# A nanobody against osmotically inducible protein C, mutation by mutation

The surface of osmotically inducible protein C that this nanobody covered was mostly a stretch of β-sheet. Neighbouring strands presented glutamates, histidines, a lysine and small hydroxyl-bearing side chains, making a largely polar face.

Target sequence: MKLTIKHDDIEADLSYGPLAIGKENGYSPLQLLVSSIAGCSAIVFRTILEKKRITYDTFTIETEIGRSEALSKPVESVHLHYKIKAQNITEEQLDKALQLAVKNCTIVQSVKDSIKVTETIELIK

Starting nanobody: DVQLVESGGGLVQPGGSLRLSCAASESIISKNIMAWYRQGPGEQRELVAVITTKGYTKYADSVKGRFTISRDNAKNMVYLLMSNLRPEDTAVYYCNRLAGGPWGQGTQVTVSS

Backbone model:
């Protein structure tokens, strides 16, 4: 992956096309960090549901970020709130599956010593 | 420096109830995901309950159905309502941001017959 930095622009040459990075002319680094955490958990969670043969329509993730008061205000926590419309599973079973998904997510494991990741899920009927 | 002050602990019989309170001198509570932790004798501090700024809650399995975390952002307060207390709930209880930080004195909860 190569990043090209011009006067007002940062662009990464990703596999599926260029990604603009920035406050006004792209996605913020913070948004990209949180998206990678949430997206990784979603991929693993979806795989677990498919292996369990759970029928679901869609699910969404709402994120909440905690930042330290230290100089650079680093991200110290990310909370992932899942909402899912699914059949043949209880909310308790979904919660257990989600805990396993987050624990087995490569990105969550990569940041676990610096960012506390927590999760909740609600079953929407 | 912001200080978090826990209160409401005490001695109670098994099956009893207590309400813990967490106060701060600043708006730290309203701006953050808050949590209650506890530490029993000779044990590591463990996460007990979490509440997000939007009110989503998460509990340790050992306390589900018995403990309720809540927040009052206007008063800059977090609470832990503990019901059906057991001897194994005996610990010093602390509140903090989810990631942790400087710890207060905590409040002792002792469950004994």
């Amino acid at each position: 992956m190569k990043l090209t930095i011009k006067h007002d622009d940062i662009e990464a040459d990703l596999s599926y096309g260029p990604l603009a990075i920035g406050k006004e002319n792209g996605y913020s680094p913070l948004q990209l960090l949180v998206s990678s955490i949430a997206g990784c958990s979603a991929i693993v969670f979806r795989t677990i549901l498919e292996k369990k043969r759970i029928t679901y329509d869609t699910f969404t993730i709402e994120t909440e970020i905690g930042r330290s008061e230290a100089l650079s205000k680093p991200v110290e926590s990310v909370h992932l709130h899942y909402k899912i419309k699914a059949q043949n599973i209880t909310e308790e079973q979904l919660d257990k599956a989600l805990q396993l998904a987050v624990k087995n997510c490569t990105i969550v494991q990569s940041v676990k010593d610096s960012i506390k990741v927590t999760e909740t899920i609600e079953l929407i009927k | 420096d912001v200080q978090l002050v826990e209160s409401g602990g005490g001695l109670v019989q098994p099956g009893g109830s207590l309400r813990l309170s967490c106060a701060a001198s600043e708006s730290i509570i309203s701006k953050n995901i808050m949590a209650w932790y506890r530490q029993g004798p000779g044990e590591q501090r463990e996460l007990v309950a979490v509440i997000t700024t939007k009110g989503y809650t998460k509990y340790a399995d050992s306390v589900k159905g018995r403990f309720t975390i809540s927040r009052d952002n206007a008063k800059n307060m977090v609470y832990l309502l503990m019901s059906n207390l057991r001897p194994e709930d005996t610990a010093v209880y602390y509140c903090n941001r989810l990631a942790g930080g400087p710890w207060g004195q905590g409040t002792q909860v002792t469950v004994s017959s």

Residues are numbered sequentially along each chain, with no antibody numbering scheme. All structures were computed, and so was every verdict on whether a mutation strengthened, weakened or preserved binding; nothing was measured.

At the start, the binder's CDR1 rested I33 against target E64. In CDR2, T52 and Y56 lay against target H79 and H81, T53 hydrogen-bonded to target E64, and K54 and K58 formed salt bridges with target E62 and E119. In CDR3, R97 and A99 met target E76, while L98 covered target S77, K116 and T118. Each candidate was made from the best design so far and compared with it.

## I33A/A99E

The I33A/A99E pair seemed, in the prediction, to hurt binding badly. The candidate could not be placed reliably on the target. Alanine shortened the side chain that had touched target E64, and glutamate brought a negative charge to a position beside target E76. Lost packing and charge repulsion were both plausible causes, but the pair did not separate them.

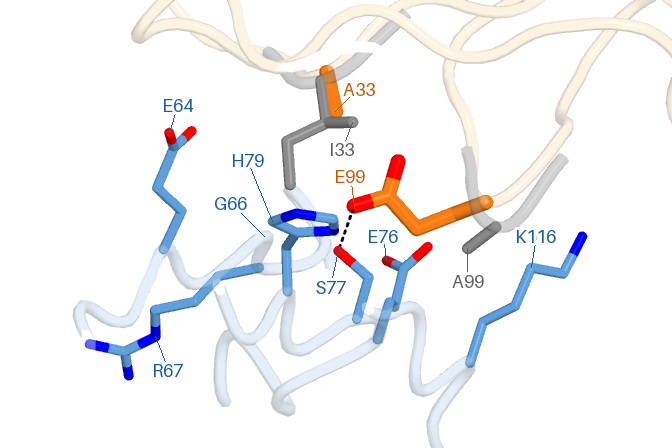
I33A/A99E near target E64 and E76, with old side chains in gray, new ones in orange and target residues in blue. Each close-up shows one of several predicted models, with close polar atoms joined by dashes; the description keeps to bonds found in a majority of the models.

## T53H

Against the starting design, the predicted binding of T53H was judged equivalent, and the mutation was not kept. Histidine retained the backbone hydrogen bond to target E64 but lost threonine's other hydrogen bond and its packing there. Binder T52 and K54 picked up contacts with that same glutamate, which may have compensated.

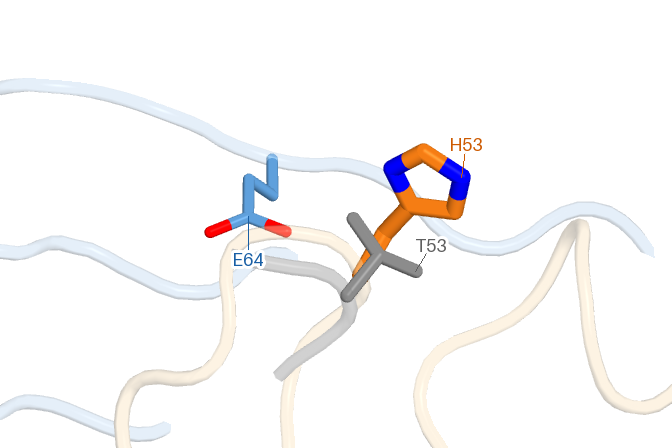
T53H beside target E64.

## Y56I/K58G

With Y56I/K58G introduced, binding was predicted to improve, and this became the best design so far. Isoleucine stayed against target H81 but gave up tyrosine's hydrogen bond to target E62. Glycine lost both of lysine's links to target E119, a salt bridge and a hydrogen bond to its backbone, and only grazed target T120. The salt bridge from binder K54 to target E62 also disappeared.

Meanwhile, D61 in the binder's framework gained a hydrogen bond to target Q99, although it came close to the like-charged target D95. Smaller side chains may have let the nanobody settle differently, outweighing the lost polar contacts. Neither mutation could be credited alone.

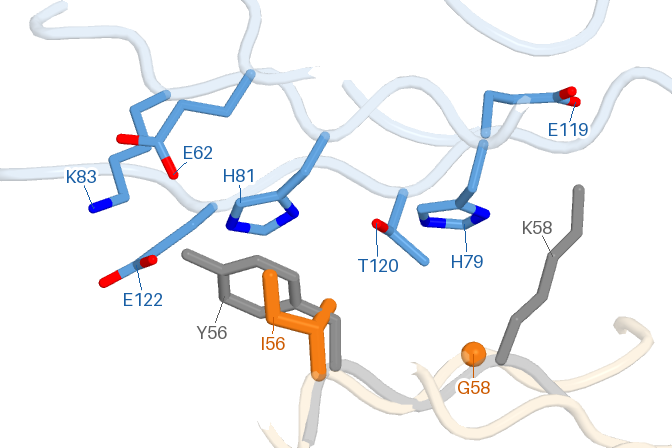
Y56I/K58G with target E62, H81, E119 and T120.

## I56L

I56L appeared to do severe harm to modelled binding and was discarded. Leucine lay against target H81 just as isoleucine had, so the contacts did not explain the loss. Isoleucine branches closer to the backbone than leucine does, and that difference in shape may have mattered for the fit.

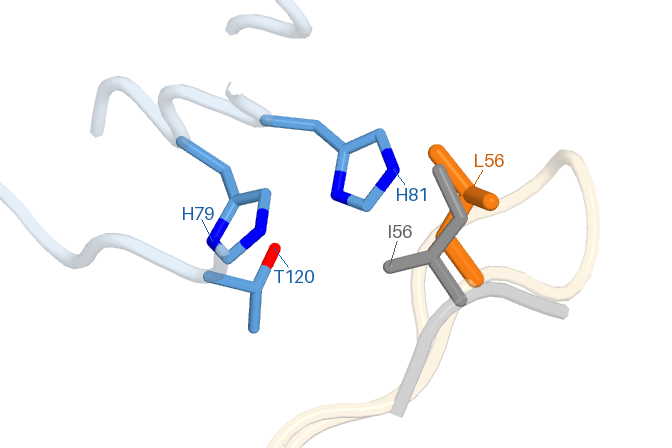
I56L near target H79, H81 and T120.

## T52E/R97F

The T52E/R97F candidate was judged far worse in predicted binding. No dependable arrangement of the complex emerged. Glutamate put a charge where threonine had touched target H79, near the acidic target E64, and phenylalanine could not replace arginine's salt bridge to target E76. Either change could have been responsible.

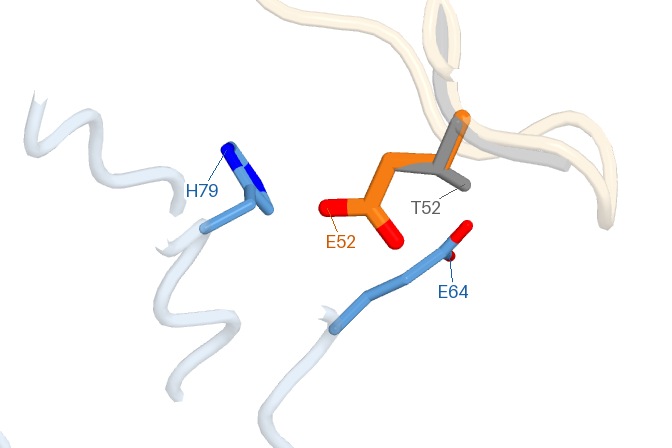
T52E, laid onto the earlier design's pose, with target E64 and H79.

## I56S

Once I56S was introduced, binding was expected to weaken sharply. The binder no longer had a well-defined position on the target. Serine is small and polar, and probably offered too little surface to cover the ring of target H81. Together with the leucine result, this suggested that the position needed both bulk and a suitable shape.

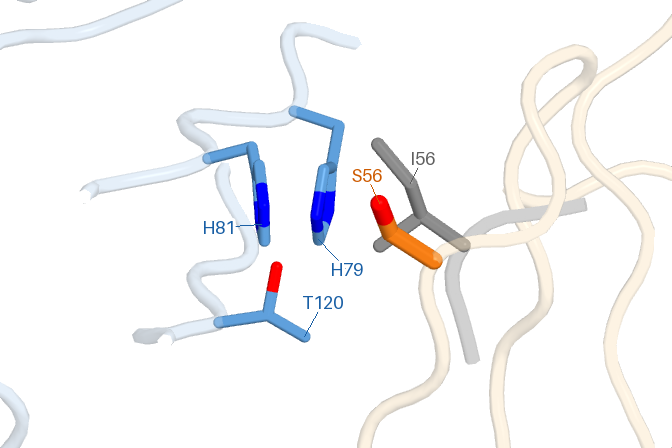
I56S near target H79, H81 and T120.

## I33M

I33M seemed to help binding in the prediction, and it joined Y56I/K58G in the best design so far. Isoleucine had touched only target E64. Methionine kept that contact and also reached target I65, S77 and H79. Its long, flexible, unbranched side chain apparently let it lie across two neighbouring strands, showing how a nonpolar residue can find useful packing on a polar face.

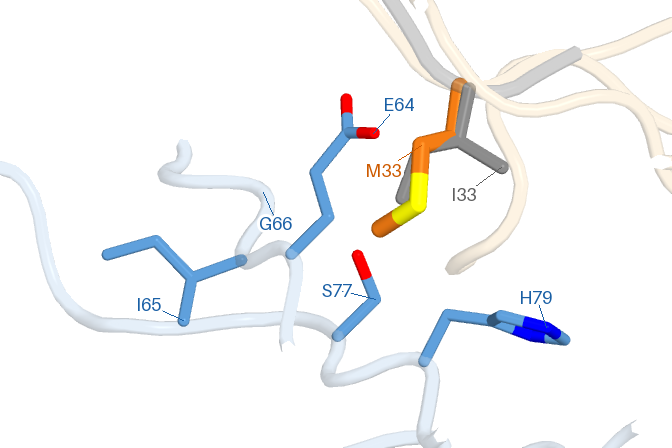
I33M among target E64, I65, S77 and H79.

## A99G

Compared with the best design so far, A99G was computed to bind about equally well, so alanine stayed. Removing the methyl group traded packing against target E76 for glancing contact with target E76, S77 and K116. Next door, binder L98 gained a backbone hydrogen bond to target S77, which may have balanced the loss.

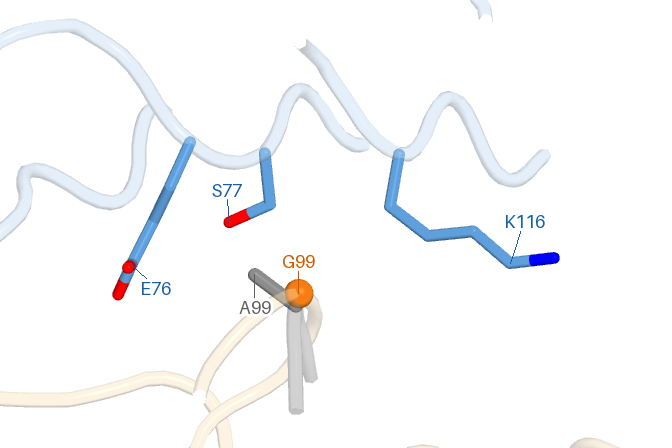
A99G near target E76, S77 and K116.

## G58Y/R97H

With G58Y/R97H in the binder, predicted binding fell steeply. The candidate found no convincing placement. Tyrosine added a large ring where glycine had just brushed target T120, while histidine, shorter than arginine and mostly uncharged, was unlikely to sustain the salt bridge to target E76. Crowding and lost charge pairing could both have contributed.

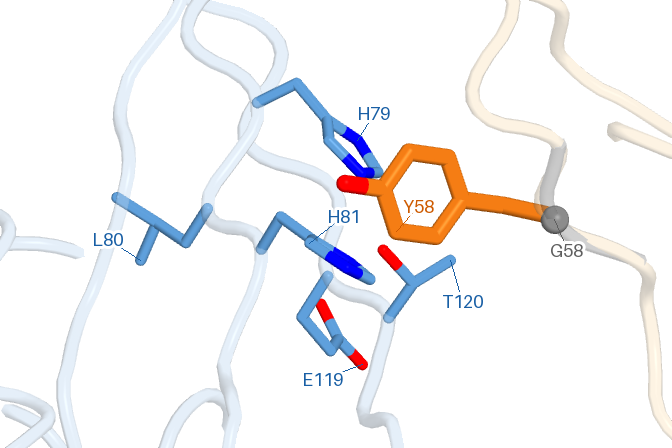
G58Y, laid onto the earlier design's pose, near target H81, E119 and T120.

## M33I/A99G

M33I/A99G looked harmful to predicted binding and was set aside. Restoring isoleucine lost the reach to target I65, S77 and H79, leaving only target E64. Glycine behaved as before, with light contacts of its own and a backbone hydrogen bond from binder L98 to target S77. Because A99G alone had been neutral, the loss pointed to the removal of methionine.

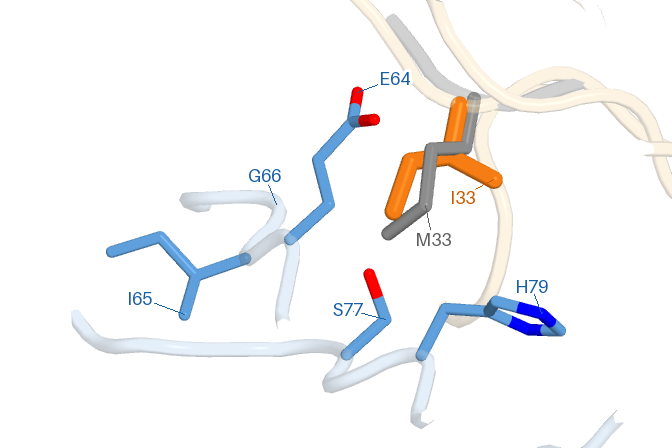
M33I among target E64, I65, S77 and H79.

## G58A

The G58A candidate was rated a weaker binder in the prediction, so glycine remained. Alanine skimmed target E119 as well as T120, but made no firm contact with either. The contacts gave no clear reason for the decline. The extra methyl group may have hindered a close approach, or the binder's backbone may have benefited from glycine's freedom.

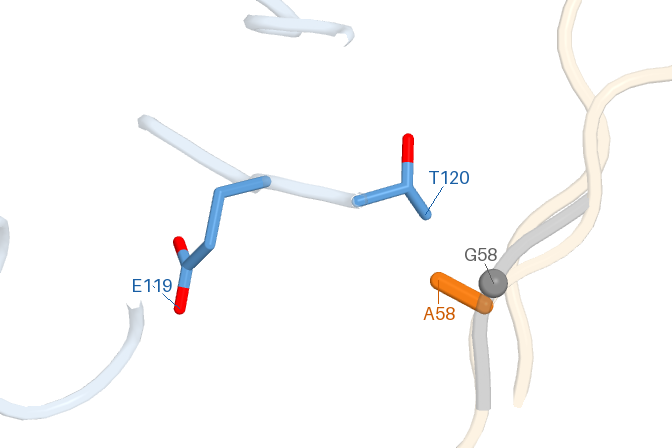
G58A beside target E119 and T120.

## N32G/A99P

When N32G/A99P was introduced, binding was predicted to become much weaker. Glycine lost asparagine's faint contact with target R67, while proline kept alanine's contact with target E76 and added target K116. Such modest contact changes did not account for the drop. Glycine loosens a backbone and proline constrains it, so either might have disturbed its loop.

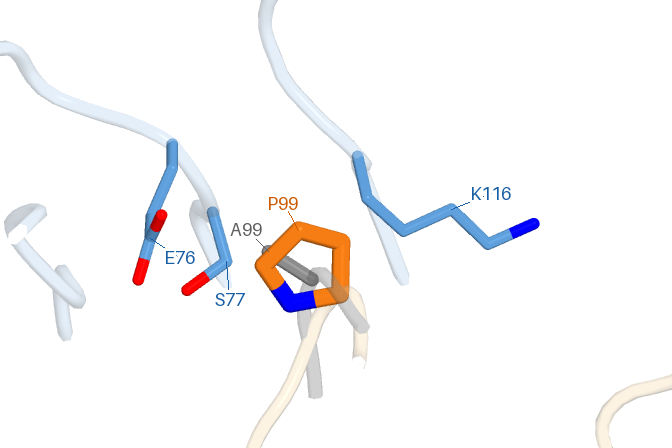
A99P near target E76, S77 and K116.

## T52N/R97M

T52N/R97M appeared very damaging to computed binding. The position of the nanobody became uncertain. Asparagine replaced the branched threonine against target H79 with a more polar amide, and methionine kept much of arginine's length without its charge for target E76. Every candidate lacking binder R97 had fared badly, but each carried a second mutation, so the case for the salt bridge stayed circumstantial.

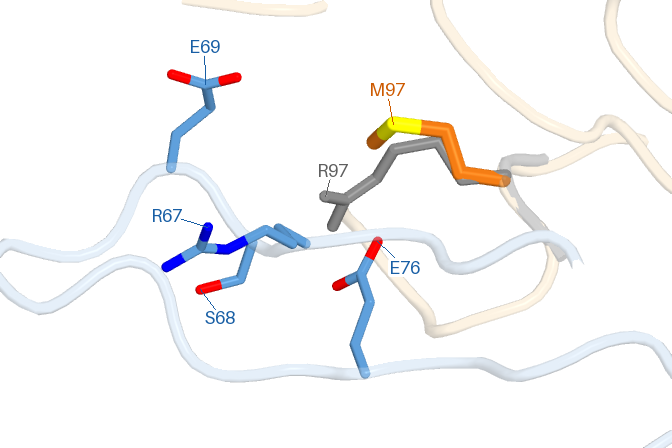
R97M, laid onto the earlier design's pose, near target R67, E69 and E76.

## M33P/G58Y

Set against the best design so far, M33P/G58Y was judged far poorer in predicted binding. It yielded no trustworthy complex. Proline could hardly span target E64, I65, S77 and H79 as methionine had, and tyrosine again brought bulk close to target T120. Both positions had already proved sensitive, so neither could be singled out.

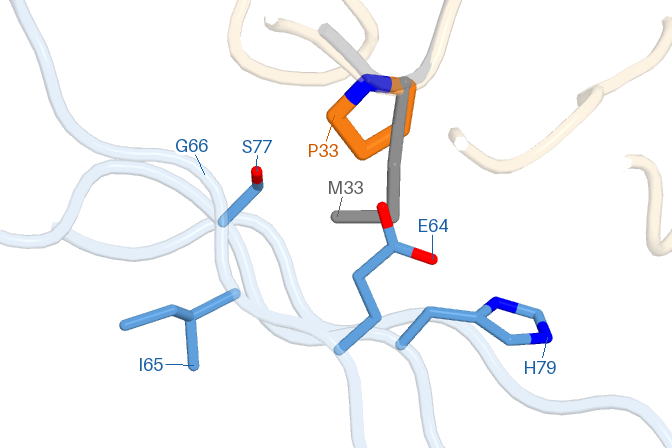
M33P, laid onto the earlier design's pose, with target E64, I65, S77 and H79.

## M33L/L98H

With M33L/L98H, binding was expected to deteriorate greatly. No clear binding geometry was found. Leucine is shorter and more branched than methionine, and histidine put a polar ring where leucine had covered target S77, K116 and T118. Both original side chains had touched target S77, so the pair may have disrupted one shared patch from two sides.

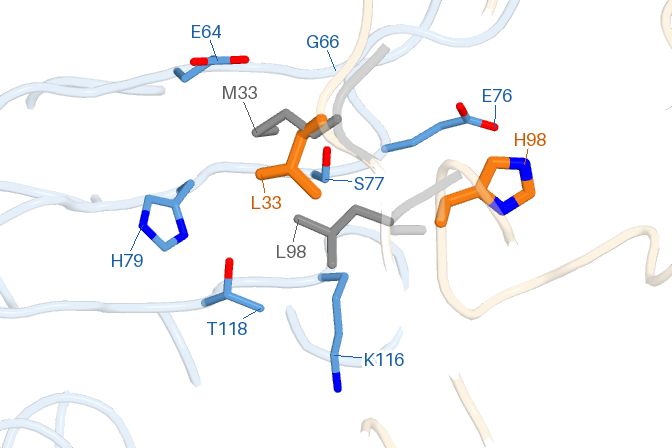
M33L/L98H near target E64, S77, H79, K116 and T118.

## L98G

L98G seemed to cost a great deal of predicted binding. Glycine made only marginal contact with target S77 and K116, and none with target T118. The effect spread to binder M33, which came away from target E64, I65 and S77. A new salt bridge between binder R97 and target E69 did not make up for this. Leucine therefore appeared both to cover its own patch and to help hold methionine against the sheet.

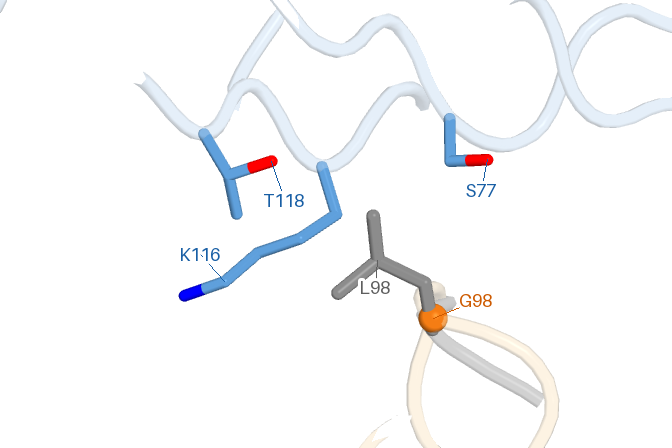
L98G with target S77, K116 and T118.

## T52M

The predicted binding of T52M was judged worse, and threonine was retained. Methionine kept the contact with target H79 and added target E64, so the contacts alone did not explain the outcome. Binder M33 already touched both residues, and a second long side chain may have crowded that spot.

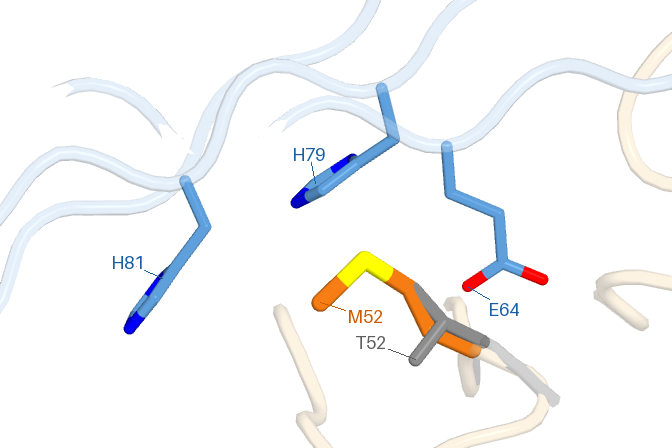
T52M near target E64, H79 and H81.

## V50H/I56E

Introducing V50H/I56E was predicted to weaken binding drastically. The complex could not be modelled with any assurance. Histidine enlarged a side chain that had only just reached target H79, and glutamate replaced the nonpolar partner of target H81 with a charge, not far from target E62. Both changes made this region more polar, and their effects could not be told apart.

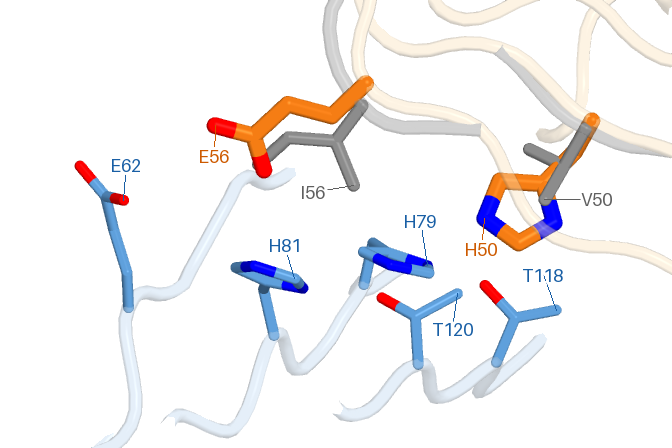
V50H/I56E, laid onto the earlier design's pose, near target E62, H79 and H81.

## G58S

G58S appeared to hurt modelled binding and was not kept. Like alanine, serine made only fleeting contact with target E119 and T120, and its hydroxyl found no hydrogen bond to the target. The similar results suggested that, in this version of the binder, even a small side chain at position 58 was a burden.

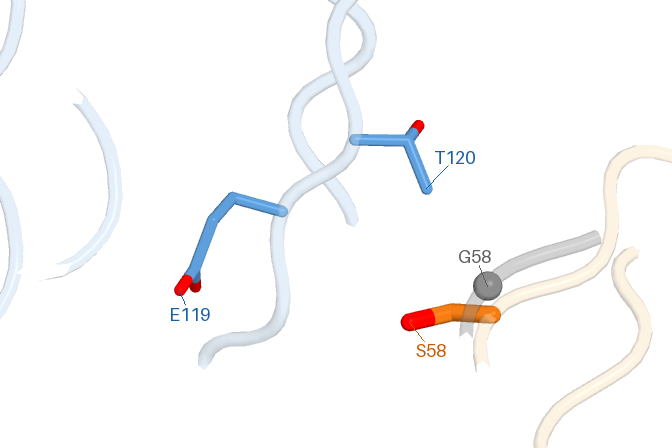
G58S beside target E119 and T120.

## The resulting design

The best design overall carried I33M/Y56I/K58G and was predicted to bind far better than the starting nanobody, although its modelled interface was only moderately certain.

Final sequence: DVQLVESGGGLVQPGGSLRLSCAASESIISKNMMAWYRQGPGEQRELVAVITTKGITGYADSVKGRFTISRDNAKNMVYLLMSNLRPEDTAVYYCNRLAGGPWGQGTQVTVSS

Besides the CDR contacts, its framework met a helix of the target. Binder D61 hydrogen-bonded to target Q99, and binder K64 formed a salt bridge with target D95, perhaps offsetting the closeness of the two aspartates.

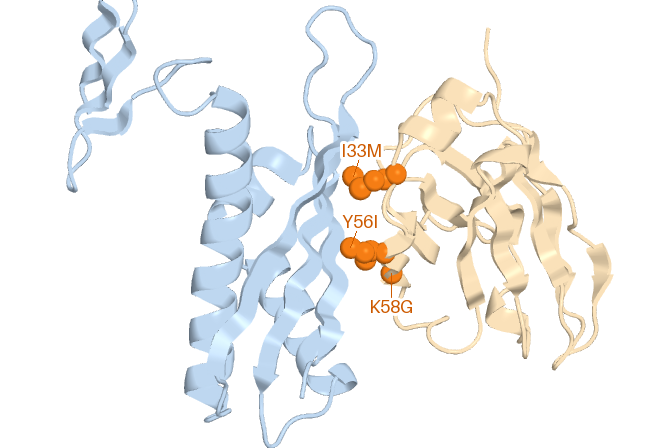
The whole final complex, with the target in pale blue, the binder in pale orange and the side chains that differ from the start as orange spheres.

## What this target wants from a binder

The predictions favored well-fitted nonpolar side chains on this polar sheet. At binder position 33, that meant a long, flexible methionine reaching target E64, I65, S77 and H79. At 98 it meant leucine over target S77, K116 and T118, and at 56 it meant isoleucine against target H81, where neither leucine nor serine could stand in.

Around these, the predictions favored a compact threonine at binder position 52 against target H79, and glycine at 58 near target T120. A positive arginine at 97, paired with target E76, looked worth preserving, though it was never changed alone. There was more latitude at 53, which accepted histidine with its backbone hydrogen bond to target E64 intact, and at 99, which accepted alanine or glycine.

The changes to avoid, by these predictions, were shortening the side chains at binder positions 33, 56 or 98, lengthening the one at 52, and adding even a small one to glycine 58. New glutamates near the target's acidic residues and prolines in the binding loops were also suspect, although both appeared only in paired mutations. Throughout, the predictions favored fit over a larger number of contacts or salt bridges.